# Reading a nanobody interface on the methyltransferase TrmO, one mutation at a time

A phenylalanine on a β-strand gives this target site its character: it is a flat, greasy, aromatic side chain with polar and acidic residues not far away. The target is tRNA (N6-threonylcarbamoyladenosine(37)-N6)-methyltransferase TrmO from Methanosarcinaceae, and the binder is a nanobody. Every structure and every verdict on binding below was computed; none was measured.

Target sequence: MSENNNDISIVMHPIGFVNNSISGPASAREKKDTESLIVLNSEYAEGLDSITDFEKIQVFFYFHLSEGFSMMQKRRYDGKVAGVFASRSPKRPNGIGVTVVDLLKVDDNILHVKGLDAINGTPVLDIKPYIPQ

Starting nanobody: QVKLEESGGGLVQAGGSLRLSCAASGRTSSIFLTGWFRQTPGKERELVAAIFWRDDSTHYADSVKGRFTISRDNAKSTVYLQMNSLKPEDTAVYYCAAFDTGSMRFYWGPGTQVTVSS

Modelled complex:
Amino acid sequence: MSENNNDISIVMHPIGFVNNSISGPASAREKKDTESLIVLNSEYAEGLDSITDFEKIQVFFYFHLSEGFSMMQKRRYDGKVAGVFASRSPKRPNGIGVTVVDLLKVDDNILHVKGLDAINGTPVLDIKPYIPQ
Amino acid sequence: QVKLEESGGGLVQAGGSLRLSCAASGRTSSIFLTGWFRQTPGKERELVAAIFWRDDSTHYADSVKGRFTISRDNAKSTVYLQMNSLKPEDTAVYYCAAFDTGSMRFYWGPGTQVTVSS
Repeated sequence: MSENNNDISIVMHPIGFVNNSISGPASAREKKDTESLIVLNSEYAEGLDSITDFEKIQVFFYFHLSEGFSMMQKRRYDGKVAGVFASRSPKRPNGIGVTVVDLLKVDDNILHVKGLDAINGTPVLDIKPYIPQ
Repeated sequence: QVKLEESGGGLVQAGGSLRLSCAASGRTSSIFLTGWFRQTPGKERELVAAIFWRDDSTHYADSVKGRFTISRDNAKSTVYLQMNSLKPEDTAVYYCAAFDTGSMRFYWGPGTQVTVSS
């Protein structure tokens, strides 16, 4: 029997955070038409070069207020009990959220977006251009 | 684990100054970001200022730009909020919060009251 030390943890470092007027998860869906700022640490600002070639971007964020998860949950949009991966529930094994937003402008290390359903203070993990299939 | 404790709040006349401190203890080597938030009763908690620990870059809410300064003392794992030209509208409970990448969690202090009288 060999000692198993192949347990792998993946450590993610946020690149920034969300600044907006959305205070809680319940209001996030209702207020998604408001503008949010994505404030990056300045060391990542150079990575925004050419991001304005895209009208829409994907924002990957962490559900930092969510605790625990369930494999089966009632889906919000249709009320059906379904598996967590057939939903966008924050109560998931790894609390990663993703939202396609409108990119309004970029000011140095700050992205102005519309349609983000993340609450104020939410850590941002990554940004990618949205490329429709 | 990270523990945060705010200090420096109190009562001050409009136009005055206060300096808040947020002392971090525990495993502080993975702190990515510290922010100051404030909340008045019946209102939503709002971001006031934030500092990234890697390079000390900062961000401020529009309502406090030019009056408040966030800074960090590397040696003491302490973040400060210098609040100048205080207005009655700045009255709130001020919370510090730090995001730790080791646990992927925010840790919050218990808050400190700032009251600005006119």

Numbering ran sequentially along each chain, not by an antibody scheme. The phenylalanine is the target's F17. In the starting model, the binder's L33 (CDR1), L47 (framework), and A50 and F52 (CDR2) all touched it. Around it, the binder's F32 lay against the target's P14 and I15, and H59 against V39. CDR2 also reached the polar edge of the site, where R54 met E43 and D55 met N41. From CDR3, F99 and T101 touched P14, M104 touched Y62, and F106 touched H64 and G121. This nanobody was the first reference. Each mutant was built on the current reference and replaced it only if predicted to bind better.

1. The first mutant combined F52S + H59I, both in CDR2. F52 had covered the target's G16, F17, L40 and N41, while H59 had rested on V39. For F52S + H59I, predicted affinity for the target versus the reference was lower, so the reference stayed as it was. The model did not settle on a trustworthy placement for either new side chain, so there were no new contacts to read. A likely reason is that serine, small and polar, could not replace the broad greasy surface of F52, though the pair does not show how much H59I mattered.

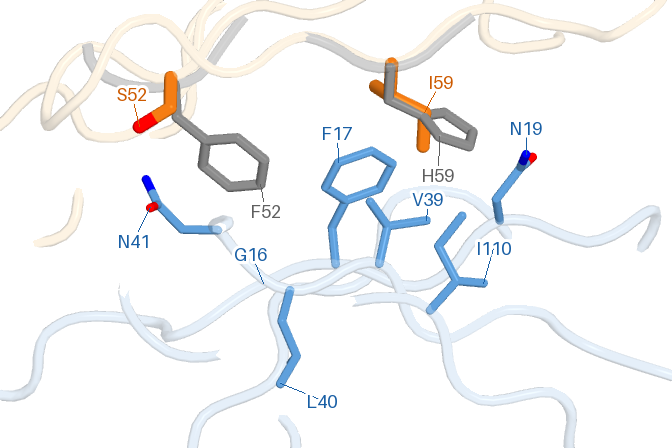
F52S and H59I laid onto the earlier pose, with the old side chains in gray, the new ones in orange and target residues including F17, V39 and I110 in blue. Throughout, dashed lines are the polar contacts of just the one model drawn; some don't hold up in repeat predictions, and the text doesn't count them.

2. The next mutant carried R54S, in CDR2. R54 had lain along the target's E43 and formed a salt bridge with it. The complex with the R54S mutant was predicted to bind about as tightly as the reference, which was therefore kept. S54 formed a hydrogen bond to N41 instead, while the neighboring D55 lost its own bond to N41. Perhaps the new bond made up for the lost charge pairing.

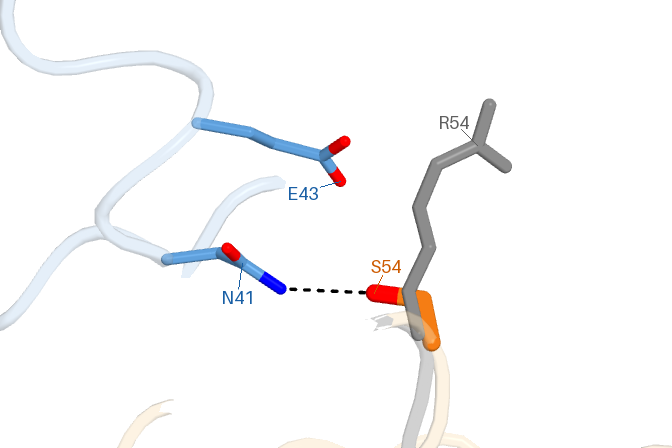
R54S beside the target's N41 and E43.

3. F32R + F52Y changed two aromatic residues, one in CDR1 and one in CDR2. F32 had touched the target's P14 and I15; F52 had covered G16, F17, L40 and N41. Per the model, binding moved downward relative to the reference, which remained in place. Neither new side chain was placed with confidence. The charge on R32 probably suited the greasy surroundings of P14 and I15 poorly, but the effect of F52Y cannot be separated from it.

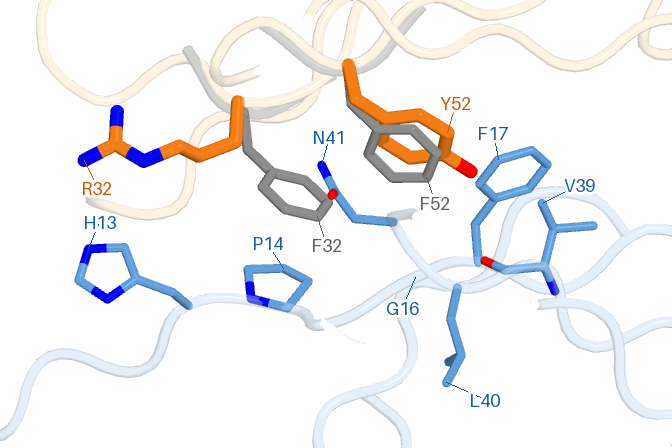
F32R and F52Y laid onto the earlier pose, near the target's P14, G16, F17 and L40.

4. R54S + D55T altered two neighbors in CDR2. R54 had paired with the target's E43, and D55 had made a hydrogen bond to N41. When both mutations were introduced into the reference, predicted binding was greatly improved, and this mutant became the new reference, carrying S54 and T55. S54 now formed hydrogen bonds to N41 and E43; T55 kept the bond to N41 and also lay against N41 and E43. F52 gained contact with V39. Since R54S alone had made little difference, D55T seems to have been needed, perhaps because it removed a negative charge close to the acidic E43. Whether D55T would have been enough alone was not tested.

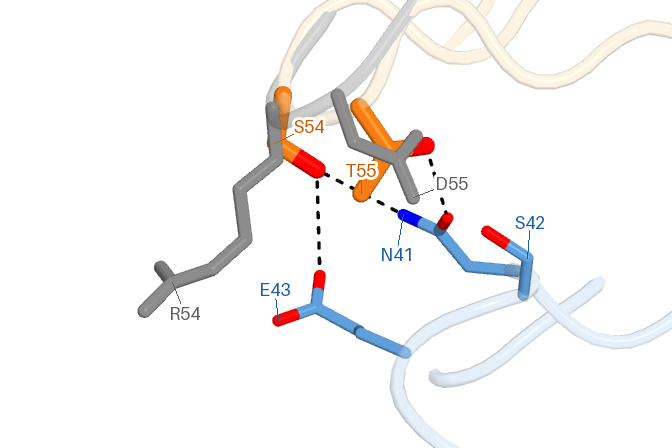
R54S and D55T at the target's N41, S42 and E43.

5. T55H + H59Y came next, again in CDR2. In the reference, T55 bonded to the target's N41 and touched E43, while H59 bonded to N19 and rested on V39. The short version for T55H + H59Y: likely much worse binding, and the reference was unchanged. H55 kept E43 but lost N41. Y59 kept its bond to N19 and spread over F17, N19, L37, V39 and I110. Other contacts appeared too, including a salt bridge from the binder's R105 to the target's E67. The lost bond at N41 may have hurt, but the contacts as a whole do not explain so large a drop.

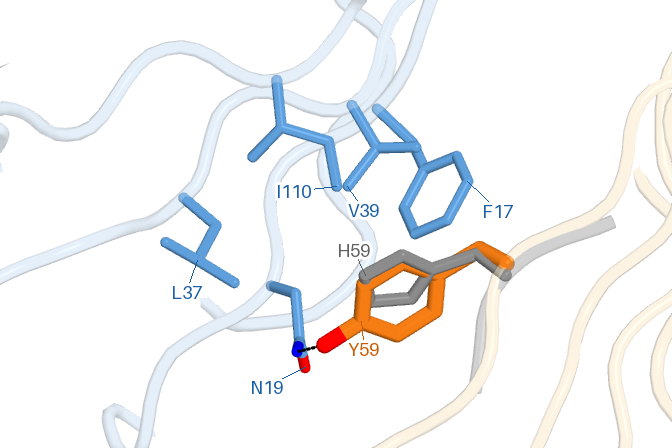
H59Y among the target's F17, N19, L37, V39 and I110.

6. S57E + H59D placed two acidic residues in CDR2. S57 had made a hydrogen bond to the target's N41, and H59 had bonded to N19 and touched V39. For this mutant, predicted affinity versus the reference was far lower, and the reference was retained. No reliable placement emerged for E57 or D59. Negative charge probably suited neither the greasy V39 nor the neighborhood of E43, though the two mutations cannot be told apart.

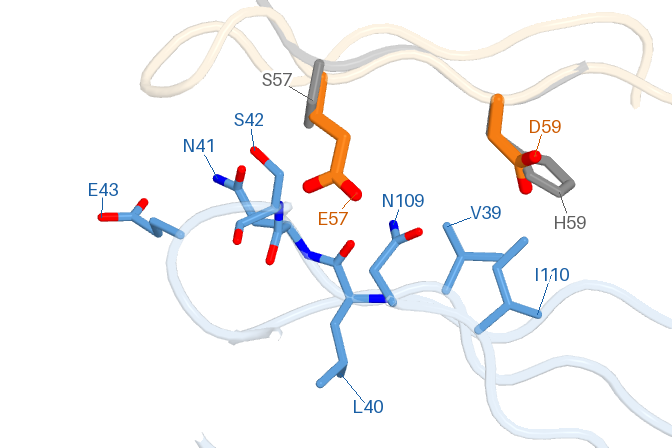
S57E and H59D laid onto the earlier pose, near the target's V39, N41, S42 and E43.

7. F32V was a single mutation in CDR1, where F32 touched the target's P14 and G16. The complex with the F32V mutant was predicted to bind far less tightly than the reference, which stood. V32 still met P14 but not G16. Elsewhere, H59 reached F17, T101 reached H13 and M104 reached M12, while F52 lost V39, S57 lost its bond to N41 and F106 lost G121. Valine is smaller than phenylalanine and not aromatic, so it likely covered this patch less well.

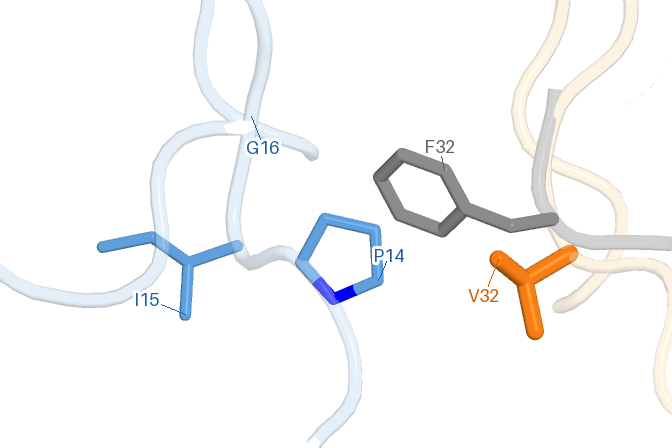
F32V against the target's P14, I15 and G16.

8. F52I + H59Y returned to two CDR2 positions. F52 had spanned the target's G16, F17, V39, L40 and N41; H59 had bonded to N19 and rested on V39. Per the model, binding moved far downward relative to the reference, and nothing was carried forward. The placement of both new residues was uncertain. Isoleucine is greasy but smaller and not aromatic, so it may have left part of the F52 surface uncovered; the share owed to H59Y is unknown.

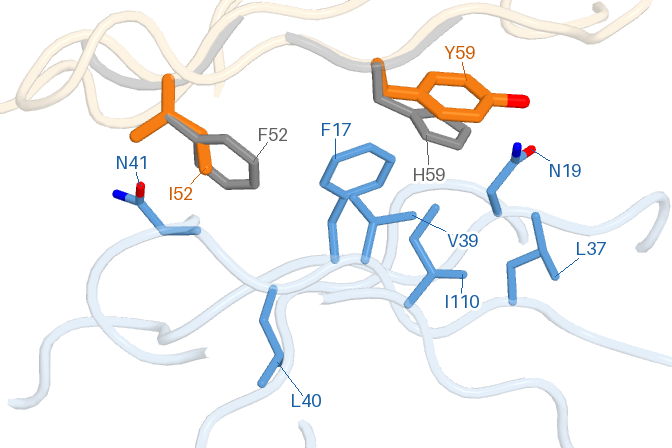
F52I and H59Y laid onto the earlier pose, around the target's F17, V39, L40 and I110.

9. F32T + L33I changed adjacent residues in CDR1. F32 had touched the target's P14 and G16, and L33 had lain against F17. When the pair was introduced into the reference, predicted binding was greatly weakened, so the reference did not change. Neither new residue had a dependable placement. Threonine is small and more polar than phenylalanine, which probably suited the P14 patch badly, but L33I may have contributed.

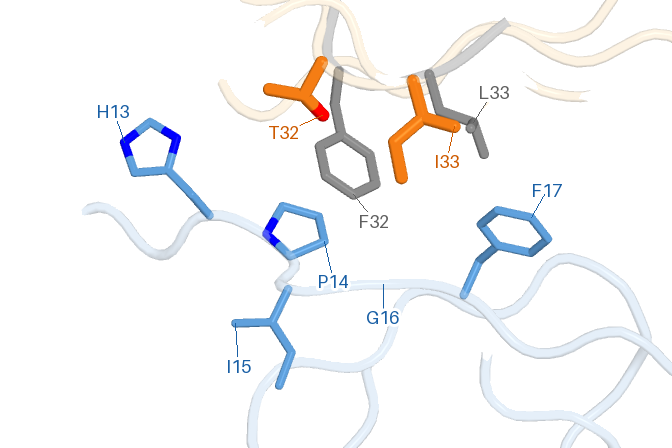
F32T and L33I near the target's P14, I15, G16 and F17.

10. H59F was a single mutation in CDR2. H59 had formed a hydrogen bond to the target's N19 and touched V39. The short version for H59F: likely better binding, and F59 joined the reference. The bond to N19 was gone, but F59 now lay against N19, L37, V39 and I110. A greasy aromatic ring probably suited L37, V39 and I110 better than the more polar histidine did.

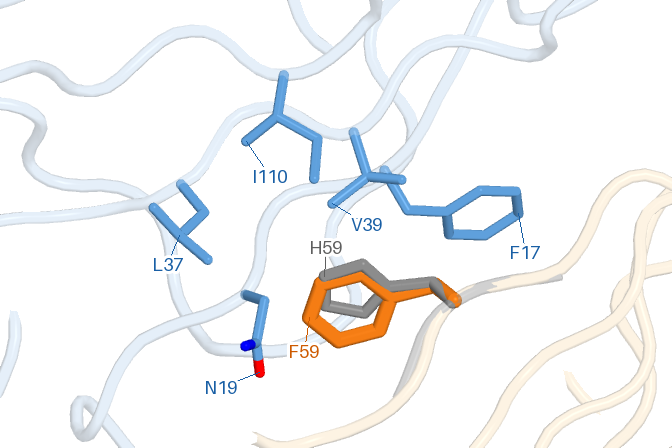
H59F among the target's F17, N19, L37, V39 and I110.

11. M104F was a single mutation in CDR3, where M104 touched the target's Y62. For M104F, predicted affinity versus the reference was far lower, and M104 was kept. Yet F104 touched more of the target than methionine had: M12, P14, Y62 and L125. The contacts therefore do not explain the loss. The stiffer ring may have fitted less well than the flexible methionine, but that is only a guess.

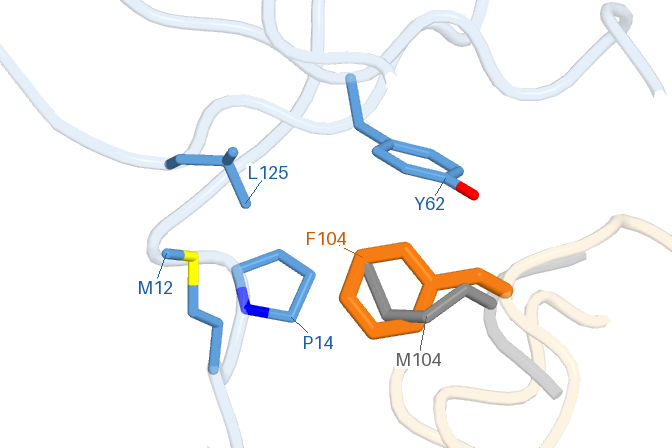
M104F near the target's M12, P14, Y62 and L125.

12. S54R + F59Y changed two CDR2 residues of the reference. S54 had made hydrogen bonds to the target's N41 and E43, while F59 had covered N19, L37, V39 and I110. The complex with this mutant was predicted to bind far less tightly than the reference, which stayed in place. The model gave no firm position for R54 or Y59. The added hydroxyl of tyrosine may have sat poorly among greasy residues, but the pair does not show which mutation did the harm.

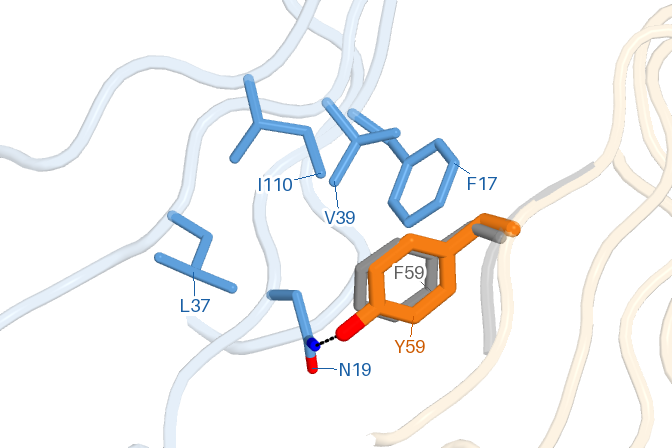
F59Y beside the target's F17, L37, V39 and I110.

13. F59A + T101N paired a CDR2 mutation with one in CDR3. F59 had covered the target's N19, L37, V39 and I110, and T101 had touched P14. Per the model, binding moved far downward relative to the reference, so neither mutation was kept. Both new side chains lacked a reliable placement. Alanine is probably too small to cover what F59 had covered, though T101N could also have played a part.

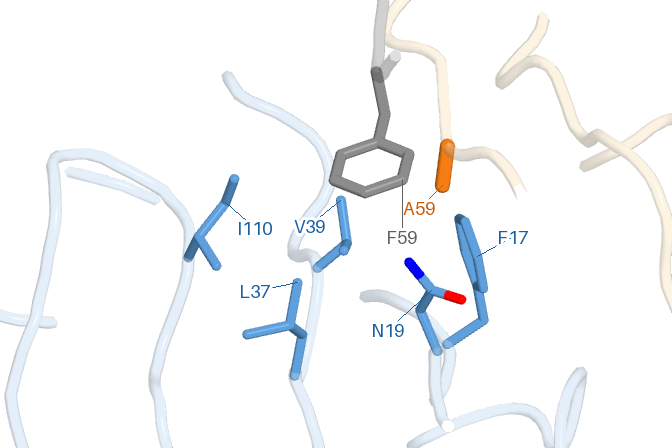
F59A beside the target's F17, L37, V39 and I110.

14. A50V + F106Y joined CDR2 and CDR3. A50 had no steady contact with the target in the reference, while F106 lay against H64 and G121. When both were introduced into the reference, predicted binding was improved, and both were carried forward. V50 touched F17. Y106 kept H64 and G121 and added a hydrogen bond to the backbone of G121, while S57 gained one to S42. The larger greasy side chain at 50 and the new hydroxyl at 106 both fit the gain, but their shares are unknown.

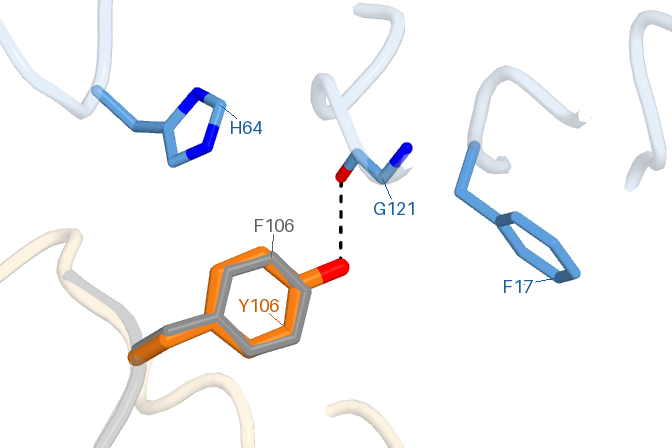
F106Y near the target's F17, H64 and G121.

15. F32M + F52Y changed CDR1 and CDR2 together. F32 had touched the target's P14, I15 and G16, and F52 had covered G16, F17, V39, L40 and N41. The short version for F32M + F52Y: likely much worse binding, and the reference was left alone. The nanobody took up a different pose. M32 met F17, H64, G121 and P123, while Y52 bonded to H64 and the backbone of N120 and touched G121. Losing two greasy aromatic anchors at once may have favored the shift, but the pair cannot show which loss mattered more.

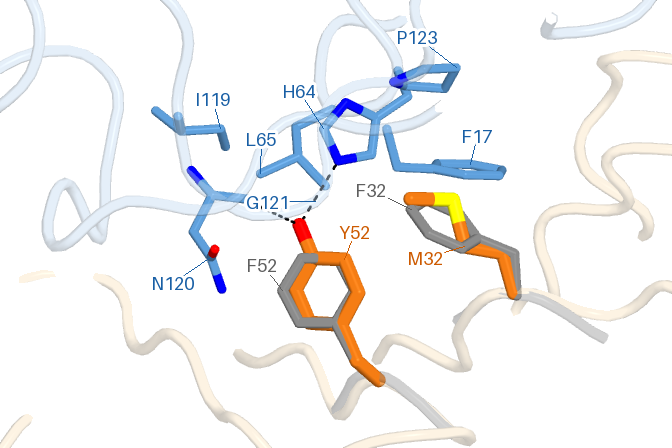
F32M and F52Y with the old binder laid onto the new pose, near the target's F17, H64, N120 and G121.

The last reference, then, was the overall best, with A50V, R54S, D55T, H59F and F106Y. It was predicted to bind far better than the starting nanobody, and its modelled interface was confident.

Final nanobody: QVKLEESGGGLVQAGGSLRLSCAASGRTSSIFLTGWFRQTPGKERELVAVIFWSTDSTFYADSVKGRFTISRDNAKSTVYLQMNSLKPEDTAVYYCAAFDTGSMRYYWGPGTQVTVSS

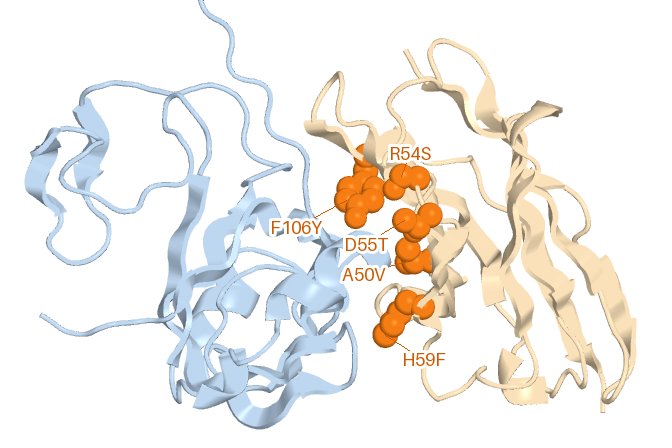
The whole final complex, with the target in pale blue, the binder in pale orange and the side chains that differ from the start as orange spheres.

**What this target wants from a binder**

The predictions favored a greasy, largely aromatic core with small polar residues at its edge. At binder position 32, phenylalanine was favored near the target's P14, I15 and G16: valine alone was much worse, and arginine, threonine and methionine all did worse in pairs. Phenylalanine at 52 covered F17, V39 and L40, and every mutant that replaced it did worse, but always alongside another mutation. At 59, phenylalanine beat histidine on its own, giving L37, V39 and I110 a greasy ring. Isoleucine, tyrosine, aspartate and alanine there appeared only in losing pairs.

Near N41 and E43, serine at 54 with threonine at 55 was favored. Serine at 57 can bond to N41 and S42, and the one mutant with glutamate there did much worse. Methionine at 104 was favored over phenylalanine in a direct test. Valine at 50 and tyrosine at 106 helped as a pair, touching F17 and G121. L47 and F99 also lined the final interface, but were never varied.

What the predictions advise against is shrinking or charging the aromatic core, adding negative charge near E43, and judging a mutation by its number of contacts, since some mutants gained contacts and were still predicted to bind far worse.